# Fitting a minibinder to a strand and helix of a Burkholderia short-chain dehydrogenase

An exposed β-strand beside a helix poses an awkward chemical problem. Its backbone needs hydrogen-bond partners, the hydrophobic side chains nearby need cover, and the charges at the rim need water or a counter-charge. Here an 82-residue minibinder faced such a site on a Burkholderia short-chain dehydrogenase, whose sequence below may represent only one domain.

Target: MNDQSPVWFISGASSGLGRALADAVLERGRRAVVTARRPDSLSDLTGRYGERALASPLDVTDPASIASAVEQARSRFGAIDVLVNGAGCGYLAAI

Starting binder: SAEYVEINIVVPKRKDDDDPEATEKIIEEIKEILLDVLGLDEEDLGKRAENVKIEIVEFDDSLELVLNIFSMPKDILKKILK

Structure prediction before any mutation:
């Protein structure tokens, strides 16, 4: 049996509702890319949830940073199915 | 101006799958997770919770679930932010 659950991409995952959503998604056994400008704050999530969590730095003002985070997400999990804009970052429709 | 929180969640439509039911299942799971995170239950949504509004907006290639929280009470924020 393969885990084909939706892959979540959560911007602004270091604090507030973005962090609470990341915790809830990962606790339910889902796969998630969690992002923040400074990913040090995400190390407890990746330590706790292992391979189901991918931490990526994300600077929403930098198109190269956005492209890099999206590429890492697709390389690790193959898809992005649910996109959470939790940091007031720009629209990521190009995914 | 007004203190509120807005979260936008985008779900691309699935065209090469059994797609209407798959998308609906994802939307239902998103709602369940949002309720859990906010400390609300299904009865709260049925009673039009004053501080919380969830809207679904359909576009050609995606669905967008928009969560708006208006003037959130401090007690609720403490539960969310642990």
């Amino acid at each position: 049996m393969n885990d084909q659950s939706p892959v979540w991409f959560i911007s602004g995952a270091s604090s507030g509702l973005g962090r609470a959503l990341a915790d809830a998604v990962l606790e339910r056994g889902r796969r998630a890319v969690v992002t923040a400008r400074r990913p040090d704050s995400l190390s407890d999530l990746t330590g706790r949830y292992g391979e189901r969590a991918l931490a990526s730095p994300l600077d929403v003002t930098d198109p190269a940073s956005i492209a890099s985070a999206v590429e890492q997400a697709r390389s690790r999990f193959g898809a992005i199915d649910v996109l959470v804009n939790g940091a007031g970052c720009g629209y990521l429709a190009a995914i | 101006s007004a203190e509120y929180v807005e979260i936008n969640i985008v779900v691309p439509k699935r065209k090469d799958d059994d797609d209407p039911e798959a998308t609906e299942k994802i939307i239902e799971e998103i709602k369940e997770i949002l309720l859990d995170v906010l400390g609300l239950d299904e009865e709260d949504l049925g009673k039009r919770a004053e501080n919380v509004k969830i809207e679904i907006v359909e576009f050609d290639d995606s669905l967008e679930l928009v969560l708006n929280i208006f003037s959130m009470p401090k007690d609720i924020l403490k539960k969310i932010l642990k």

Nothing was measured: the structures were predicted, and each edit's effect was inferred from how a model rated the interface.

At the start, the binder's first strand paired with the target strand at Leu83 and Asn85. Its first helix lay over the target's Trp8 and helical face, and its third helix reached target Gly16 and Leu17. Each step edited the incumbent, meaning the best design so far, and was compared with it.

## Step 1: V37Q

V37Q made the binder less likely to bind, by the model. Val37, in the first helix, had packed against target Ala20 and Leu21, whereas glutamine met Ala24 instead. The pose shifted, and binder Ile80 lost target Leu17. A polar amide was probably a poor cover for this hydrophobic patch, and the edit was dropped.

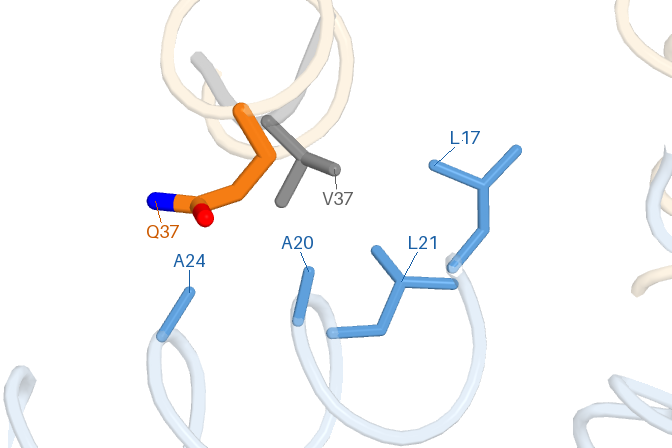
V37Q beside target Leu17, Ala20, Leu21 and Ala24, with the old side chain gray, the new one orange and target residues blue. Only one of the repeated predictions is pictured each time, with dashes for its possible hydrogen bonds; the text follows the consensus of the predictions, so the two can differ.

## Step 2: S62Q

With S62Q, predicted binding became less likely, so serine stayed. Neither side chain at this third-strand position held a steady target contact. The pose moved, with binder Glu29 settling against target Arg30 and binder Val5 leaving target Leu17, but the contacts did not reveal why.

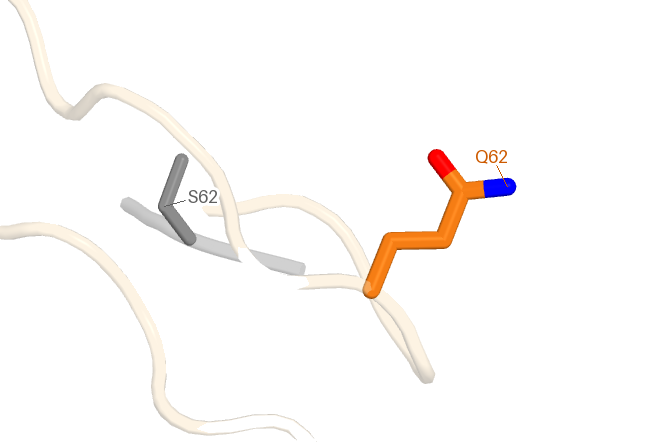
S62Q, with the old binder overlaid on the new pose and no target residue near enough to draw.

## Step 3: I9T and D36P

The model judged I9T with D36P far less likely to bind, and could not place the binder reliably. Binder Ile9 had packed on target Val84, and binder Asp36 had formed a salt bridge with target Arg28. Threonine offers less hydrophobic surface, while proline removes the charge and disrupts helical hydrogen bonding. Either could have been responsible, and both were discarded.

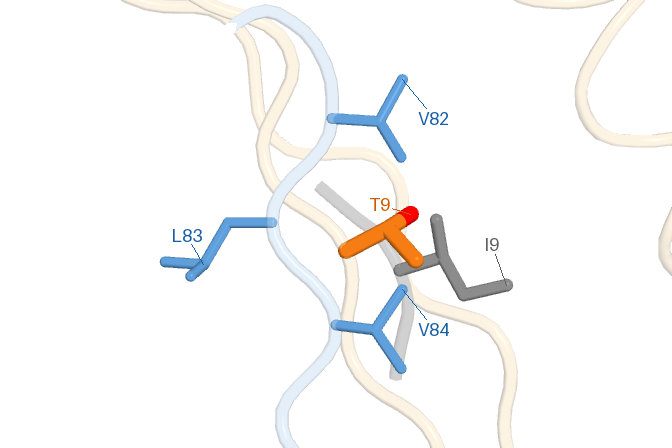
I9T beside target Val82, Leu83 and Val84.

## Step 4: P12K and L81Q

P12K and L81Q left the modelled chance of binding about the same, and were not kept. Proline had only grazed the target's Ile80 and Asp81; lysine, which has a backbone NH, made a main-chain hydrogen bond with Asp81. Meanwhile, binder Gln81 gave up leucine's contact with target Gly16, and losses elsewhere included the bridge to target Arg28. Gains and losses may have cancelled.

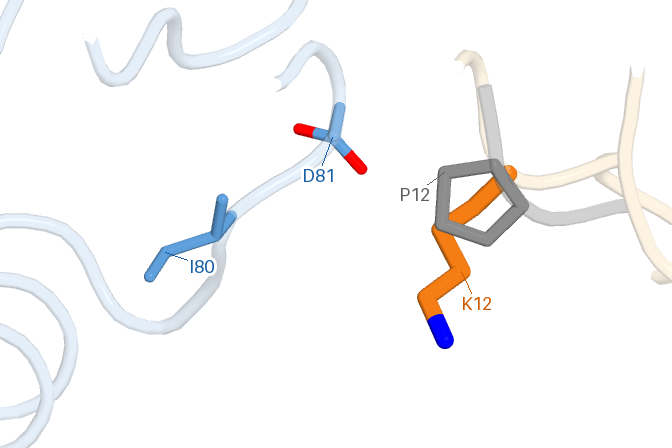
P12K beside target Ile80 and Asp81.

## Step 5: I33Y, S62V and I80F

Binding was predicted to be much less likely after I33Y, S62V and I80F, and no dependable pose emerged. Binder Ile33 had sat against target Trp8, Val25 and Arg28, binder Ile80 had covered target Leu17, and Ser62 had no lasting contact. The aromatic rings may have crowded the interface, though no edit was isolated. The incumbent stood.

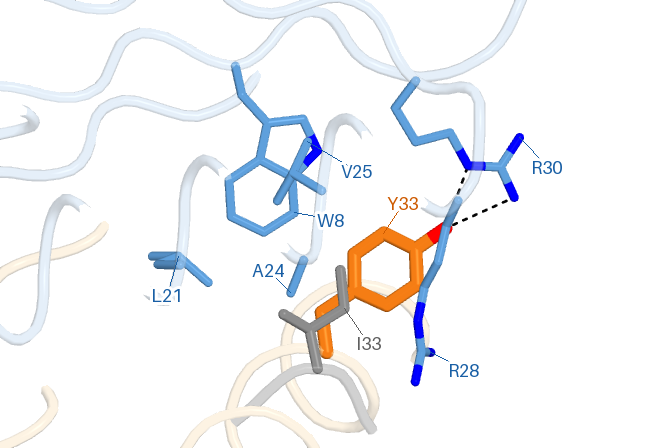
I33Y among target Trp8, Leu21, Ala24, Val25, Arg28 and Arg30.

## Step 6: E6Q, V10I and K82Q

E6Q, V10I and K82Q together made the design more likely to bind, by the model, and it became the incumbent. Binder Ile10 kept valine's backbone hydrogen bond with target Leu83 and added packing on Leu83, Leu92 and Ala93. Binder Pro12 also reached Leu83, while Val5 lost target Leu17. The extra hydrophobic cover was a plausible cause, but the glutamines may have contributed despite making no steady contact.

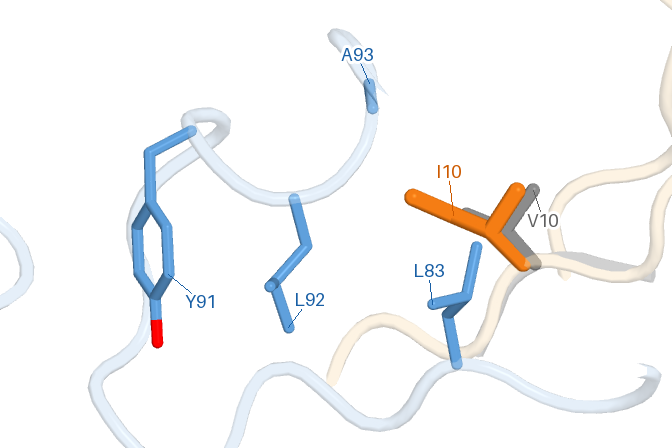
V10I beside target Leu83, Tyr91, Leu92 and Ala93.

## Step 7: I10H and I30A

I10H with I30A raised the predicted likelihood of binding, and both were carried forward. Binder His10 retained the backbone bond and packing at target Leu83, but gave up Leu92 and Ala93. Binder Ala30 still touched target Trp8, though no longer Val82.

Nearby, binder Ile9 gained Trp8 and Ile33 gained target Leu21, while Pro12 lost Leu83 and Val37 lost Leu21. The small alanine may have let its neighbors settle closer, but its effect could not be separated from histidine's.

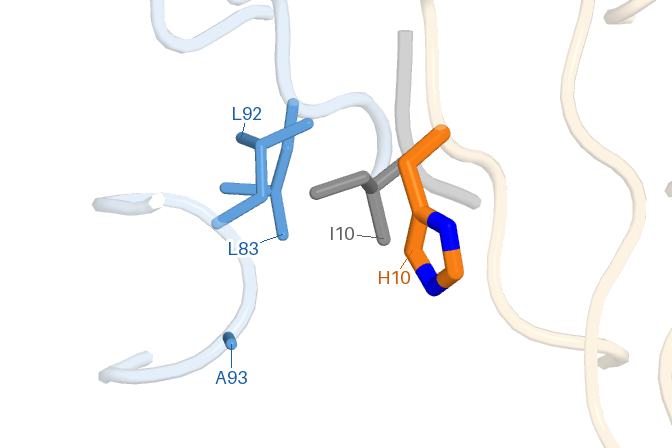
I10H beside target Leu83, Leu92 and Ala93.

## Step 8: D18E and E32K

After D18E and E32K, the model found binding about as likely as before. Binder loop position 18 had no steady contact either way. Binder Glu32 had by now only brushed target Arg28, so reversing its charge probably sacrificed little. A new backbone hydrogen bond between binder Tyr4 and target Tyr91 brought no net benefit, and the incumbent remained.

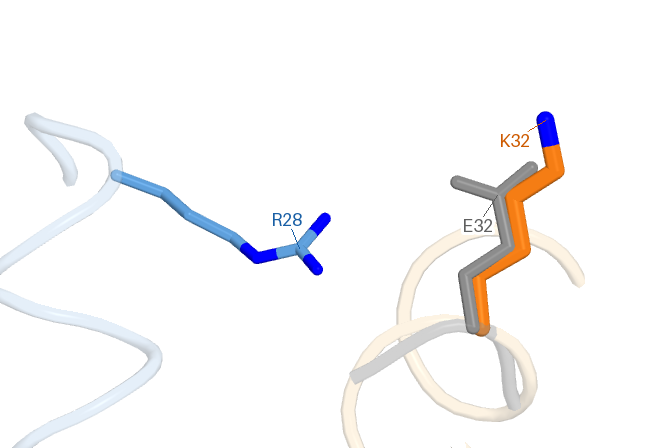
E32K near target Arg28.

## Step 9: I7Y and L81F

The pair I7Y and L81F was less likely to bind in the prediction, and was set aside. Binder Tyr7 kept isoleucine's contact with target Leu17, added Gly18, Val84 and Gly86, and hydrogen-bonded to the Gly18 backbone. Binder Phe81 kept target Gly16 but lost Leu17, which binder Leu34 picked up. Either ring may have fitted awkwardly; the added contacts did not yield a better design.

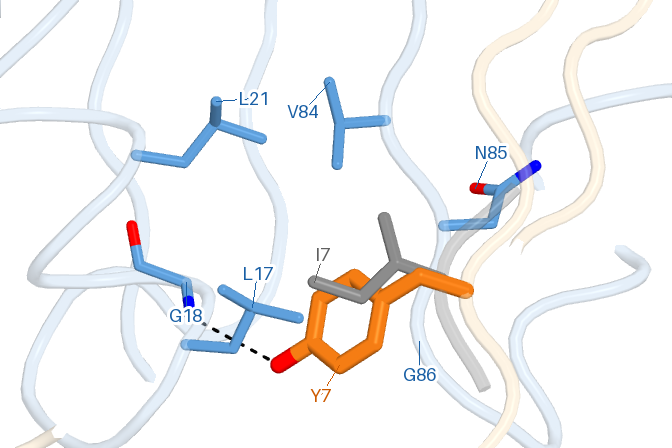
I7Y among target Leu17, Gly18, Leu21, Val84, Asn85 and Gly86.

## Step 10: I7L

On its own, I7L made no real difference to predicted binding, so isoleucine stayed. Leucine reached target Leu21, Val84 and Gly86 as well as Leu17, and binder Ile33 gained target Ala24. This strand position apparently accepted either aliphatic shape.

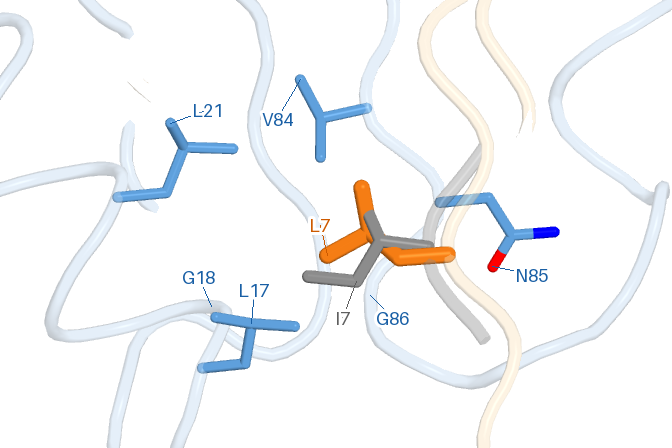
I7L among target Leu17, Gly18, Leu21, Val84, Asn85 and Gly86.

## Step 11: N8Q, H10Y and E29K

N8Q, H10Y and E29K left the design far less likely to bind, by the model, with no trustworthy pose. Binder Asn8 and His10 had paired through their backbones with target Asn85 and Leu83, and binder Glu29 had bridged to target Arg30. Lysine could have repelled that arginine, or the larger strand residues could have disturbed the pairing. None was kept.

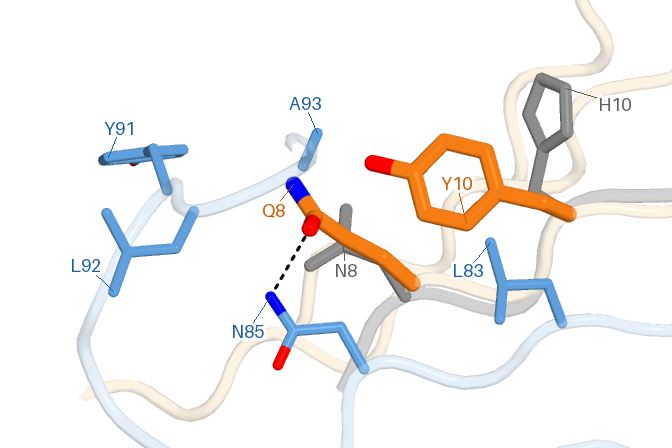
H10Y and N8Q beside target Leu83, Asn85, Tyr91, Leu92 and Ala93.

## Step 12: L38P, L67F and L81M

The predicted chance of binding fell sharply with L38P, L67F and L81M, and the incumbent held. Binder Leu38 and Leu81 had packed on target Leu17, and Leu67 had grazed it; none of their replacements did. Met81 instead made a backbone hydrogen bond with target Gly16 and touched Cys89. Uncovering Leu17 or distorting the first helix with proline could explain the drop.

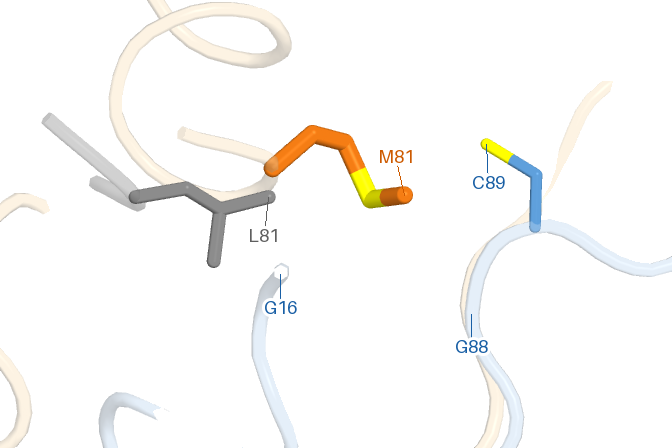
L81M near target Gly16, Gly88 and Cys89, with the old binder overlaid on the new pose.

## Step 13: E29Y and I33A

By the model, E29Y with I33A was less likely to bind, and neither was retained. Binder Tyr29 traded the salt bridge for packing on target Trp8, Arg28 and Arg30. Binder Ala33 only skimmed target Leu21 and Arg28, where isoleucine had covered both along with Trp8 and Val25. That lost hydrophobic bulk was a likely cost, though it was not tested alone.

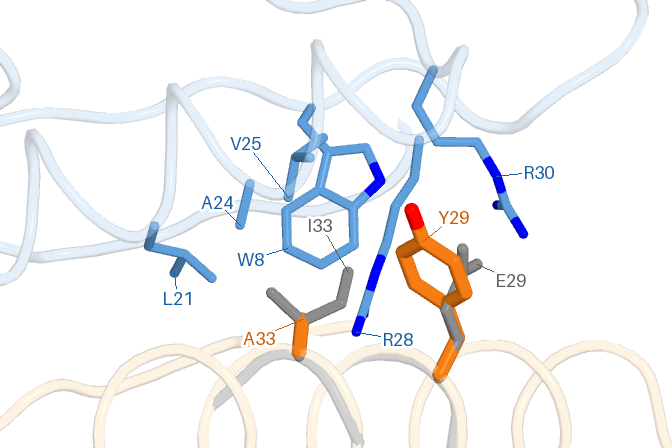
I33A and E29Y among target Trp8, Leu21, Ala24, Val25, Arg28 and Arg30.

## Step 14: E29I

E29I left the design roughly as likely to bind in the model, and glutamate stayed. Isoleucine made only glancing contact with target Arg30. Glutamate's salt bridge therefore seemed dispensable, as often happens where water competes for the charges.

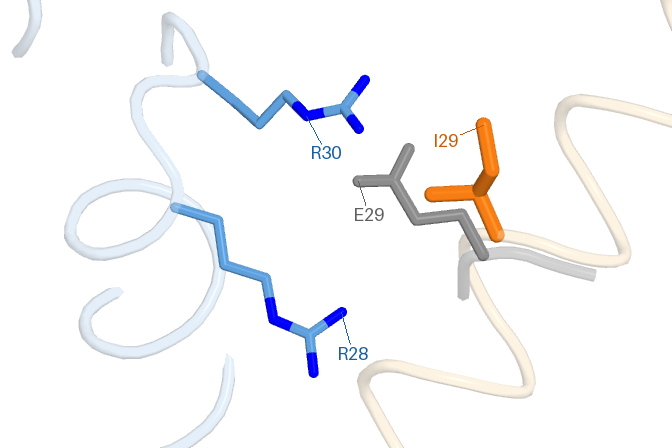
E29I near target Arg28 and Arg30.

## Step 15: I9L, A30M and E32W

Combining I9L, A30M and E32W made predicted binding far less likely, and all were dropped. Binder Leu9 kept target Trp8 and Val84, Met30 added Val82 to its Trp8 contact, and Trp32 hardly met Arg28. Binder Ile26 lost target Pro6, and target Leu21 passed from binder Ile33 to Val37. Added bulk may have displaced the helix, though these modest changes did not fully explain so large a fall.

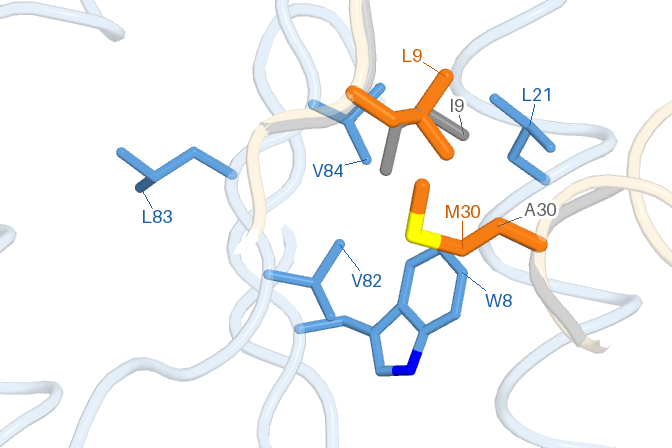
I9L and A30M beside target Trp8, Leu21, Val82, Leu83 and Val84.

## Step 16: H10L and E29Q

With H10L and E29Q, the computed likelihood of binding hardly moved, and the incumbent stayed. Binder Leu10 reproduced histidine's backbone bond and packing at target Leu83, while binder Gln29 replaced the salt bridge with a hydrogen bond to target Arg30. Both positions appeared to allow some variety.

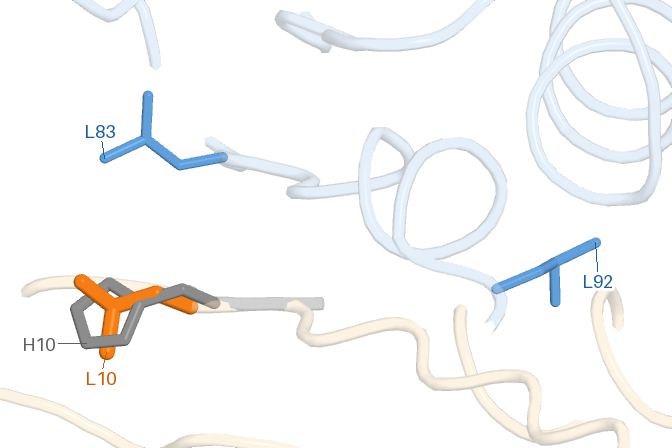
H10L beside target Leu83 and Leu92.

## Step 17: D18N

D18N was neither more nor less likely to bind to any clear degree, by the model, and was not adopted. Neither residue in this binder loop held on to the target, so the charge there probably mattered little.

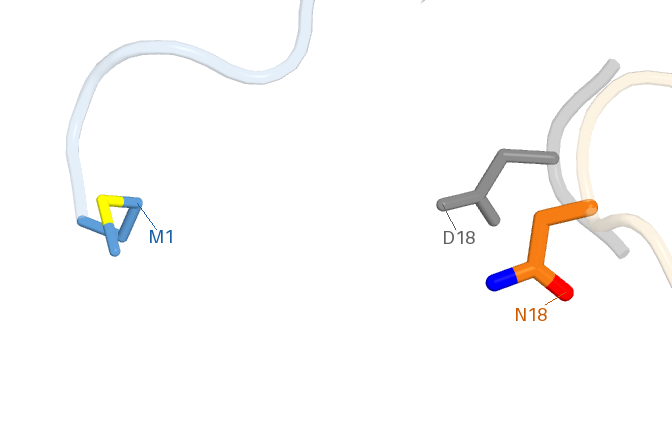
D18N with target Met1.

## Step 18: E29Q, E32P and L38Y

The model rated E29Q, E32P and L38Y together as much less likely to bind, so the incumbent remained. Binder Gln29 left target Arg30 for Pro6, Pro32 only brushed target Arg28, and Tyr38 kept leucine's contact with target Leu17. Target Leu21 again passed from binder Ile33 to Val37. Since glutamine had been tolerated in step 16, the mid-helix proline or the bulky tyrosine was the likelier cause.

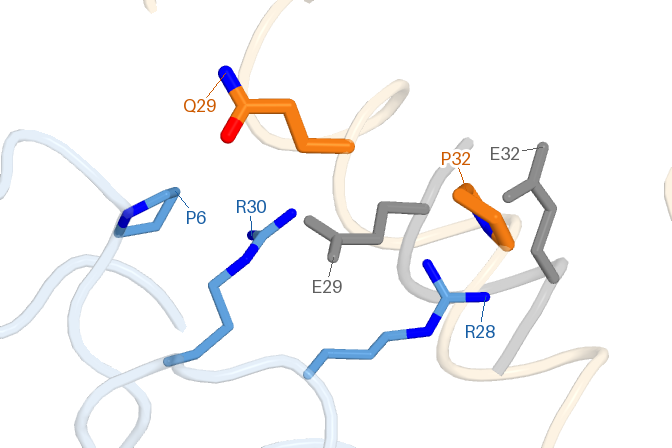
E29Q and E32P near target Pro6, Arg28 and Arg30.

## Step 19: E29D

E29D made the binder more likely to bind, by the model, and was kept. Aspartate preserved the salt bridge to target Arg30 with a shorter side chain. Binder Ile33 gained target Ala24, while it and Leu34 lost Leu21. Because removing the bridge had cost little in step 14, the benefit may have come from a subtle reseating of the helix rather than from charge alone.

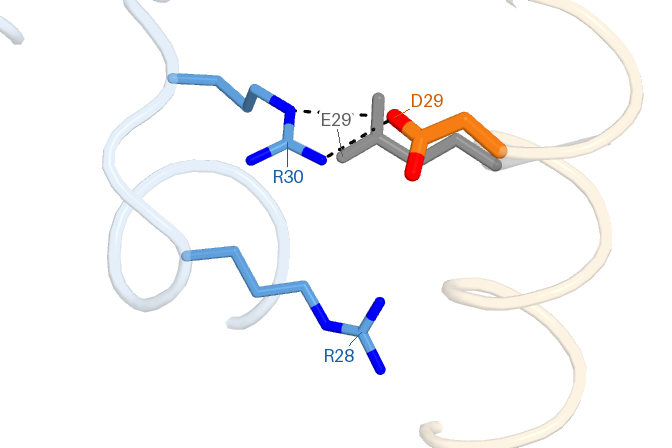
E29D near target Arg28 and Arg30.

## The resulting design

The step 19 design was the best overall, differing from the start by E6Q, V10H, E29D, I30A and K82Q. The model found it far more likely to bind than the starting design, and was confident in its interface.

Final binder: SAEYVQINIHVPKRKDDDDPEATEKIIEDAKEILLDVLGLDEEDLGKRAENVKIEIVEFDDSLELVLNIFSMPKDILKKILQ

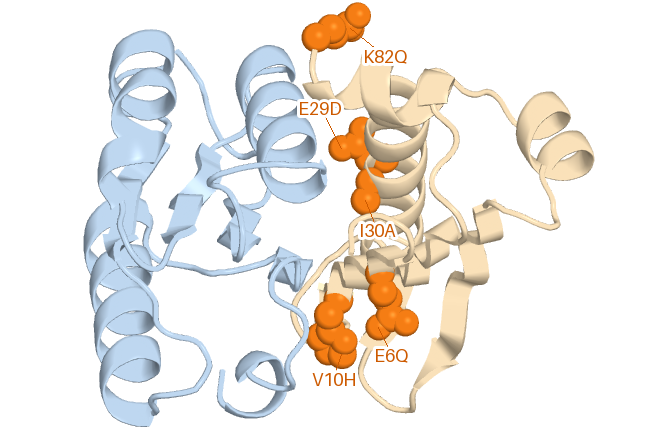
The whole final complex, with the target pale blue, the binder pale orange and side chains that differ from the start as orange spheres.

## What this target wants from a binder

The predictions favored a paired strand, with the backbones of binder positions 8 and 10 bonded to target Asn85 and Leu83. Histidine or leucine served at 10. Aliphatic side chains carried the packing: binder Ile7 and Ile80 on target Leu17, Ile9 on Trp8 and Val84, Val11 on Val82, and Ile26 on Pro6. Leucine also suited position 7.

On the first helix, the favored design had a small Ala30 against target Trp8, a larger Ile33 across Trp8, Ala24, Val25 and Arg28, and a hydrophobic Val37 on Ala20. At the rim, binder Asp29 and Asp36 paired with target Arg30 and Arg28, and binder Arg14 with target Asp81. Aspartate was preferred at 29, although a charge there was not essential.

The predictions argued against glutamine at binder positions 37 and 62. Prolines in the first helix, new aromatic rings at the interface and alanine at 33 also accompanied poorer predictions, but only in combination with other edits, so those warnings are less certain.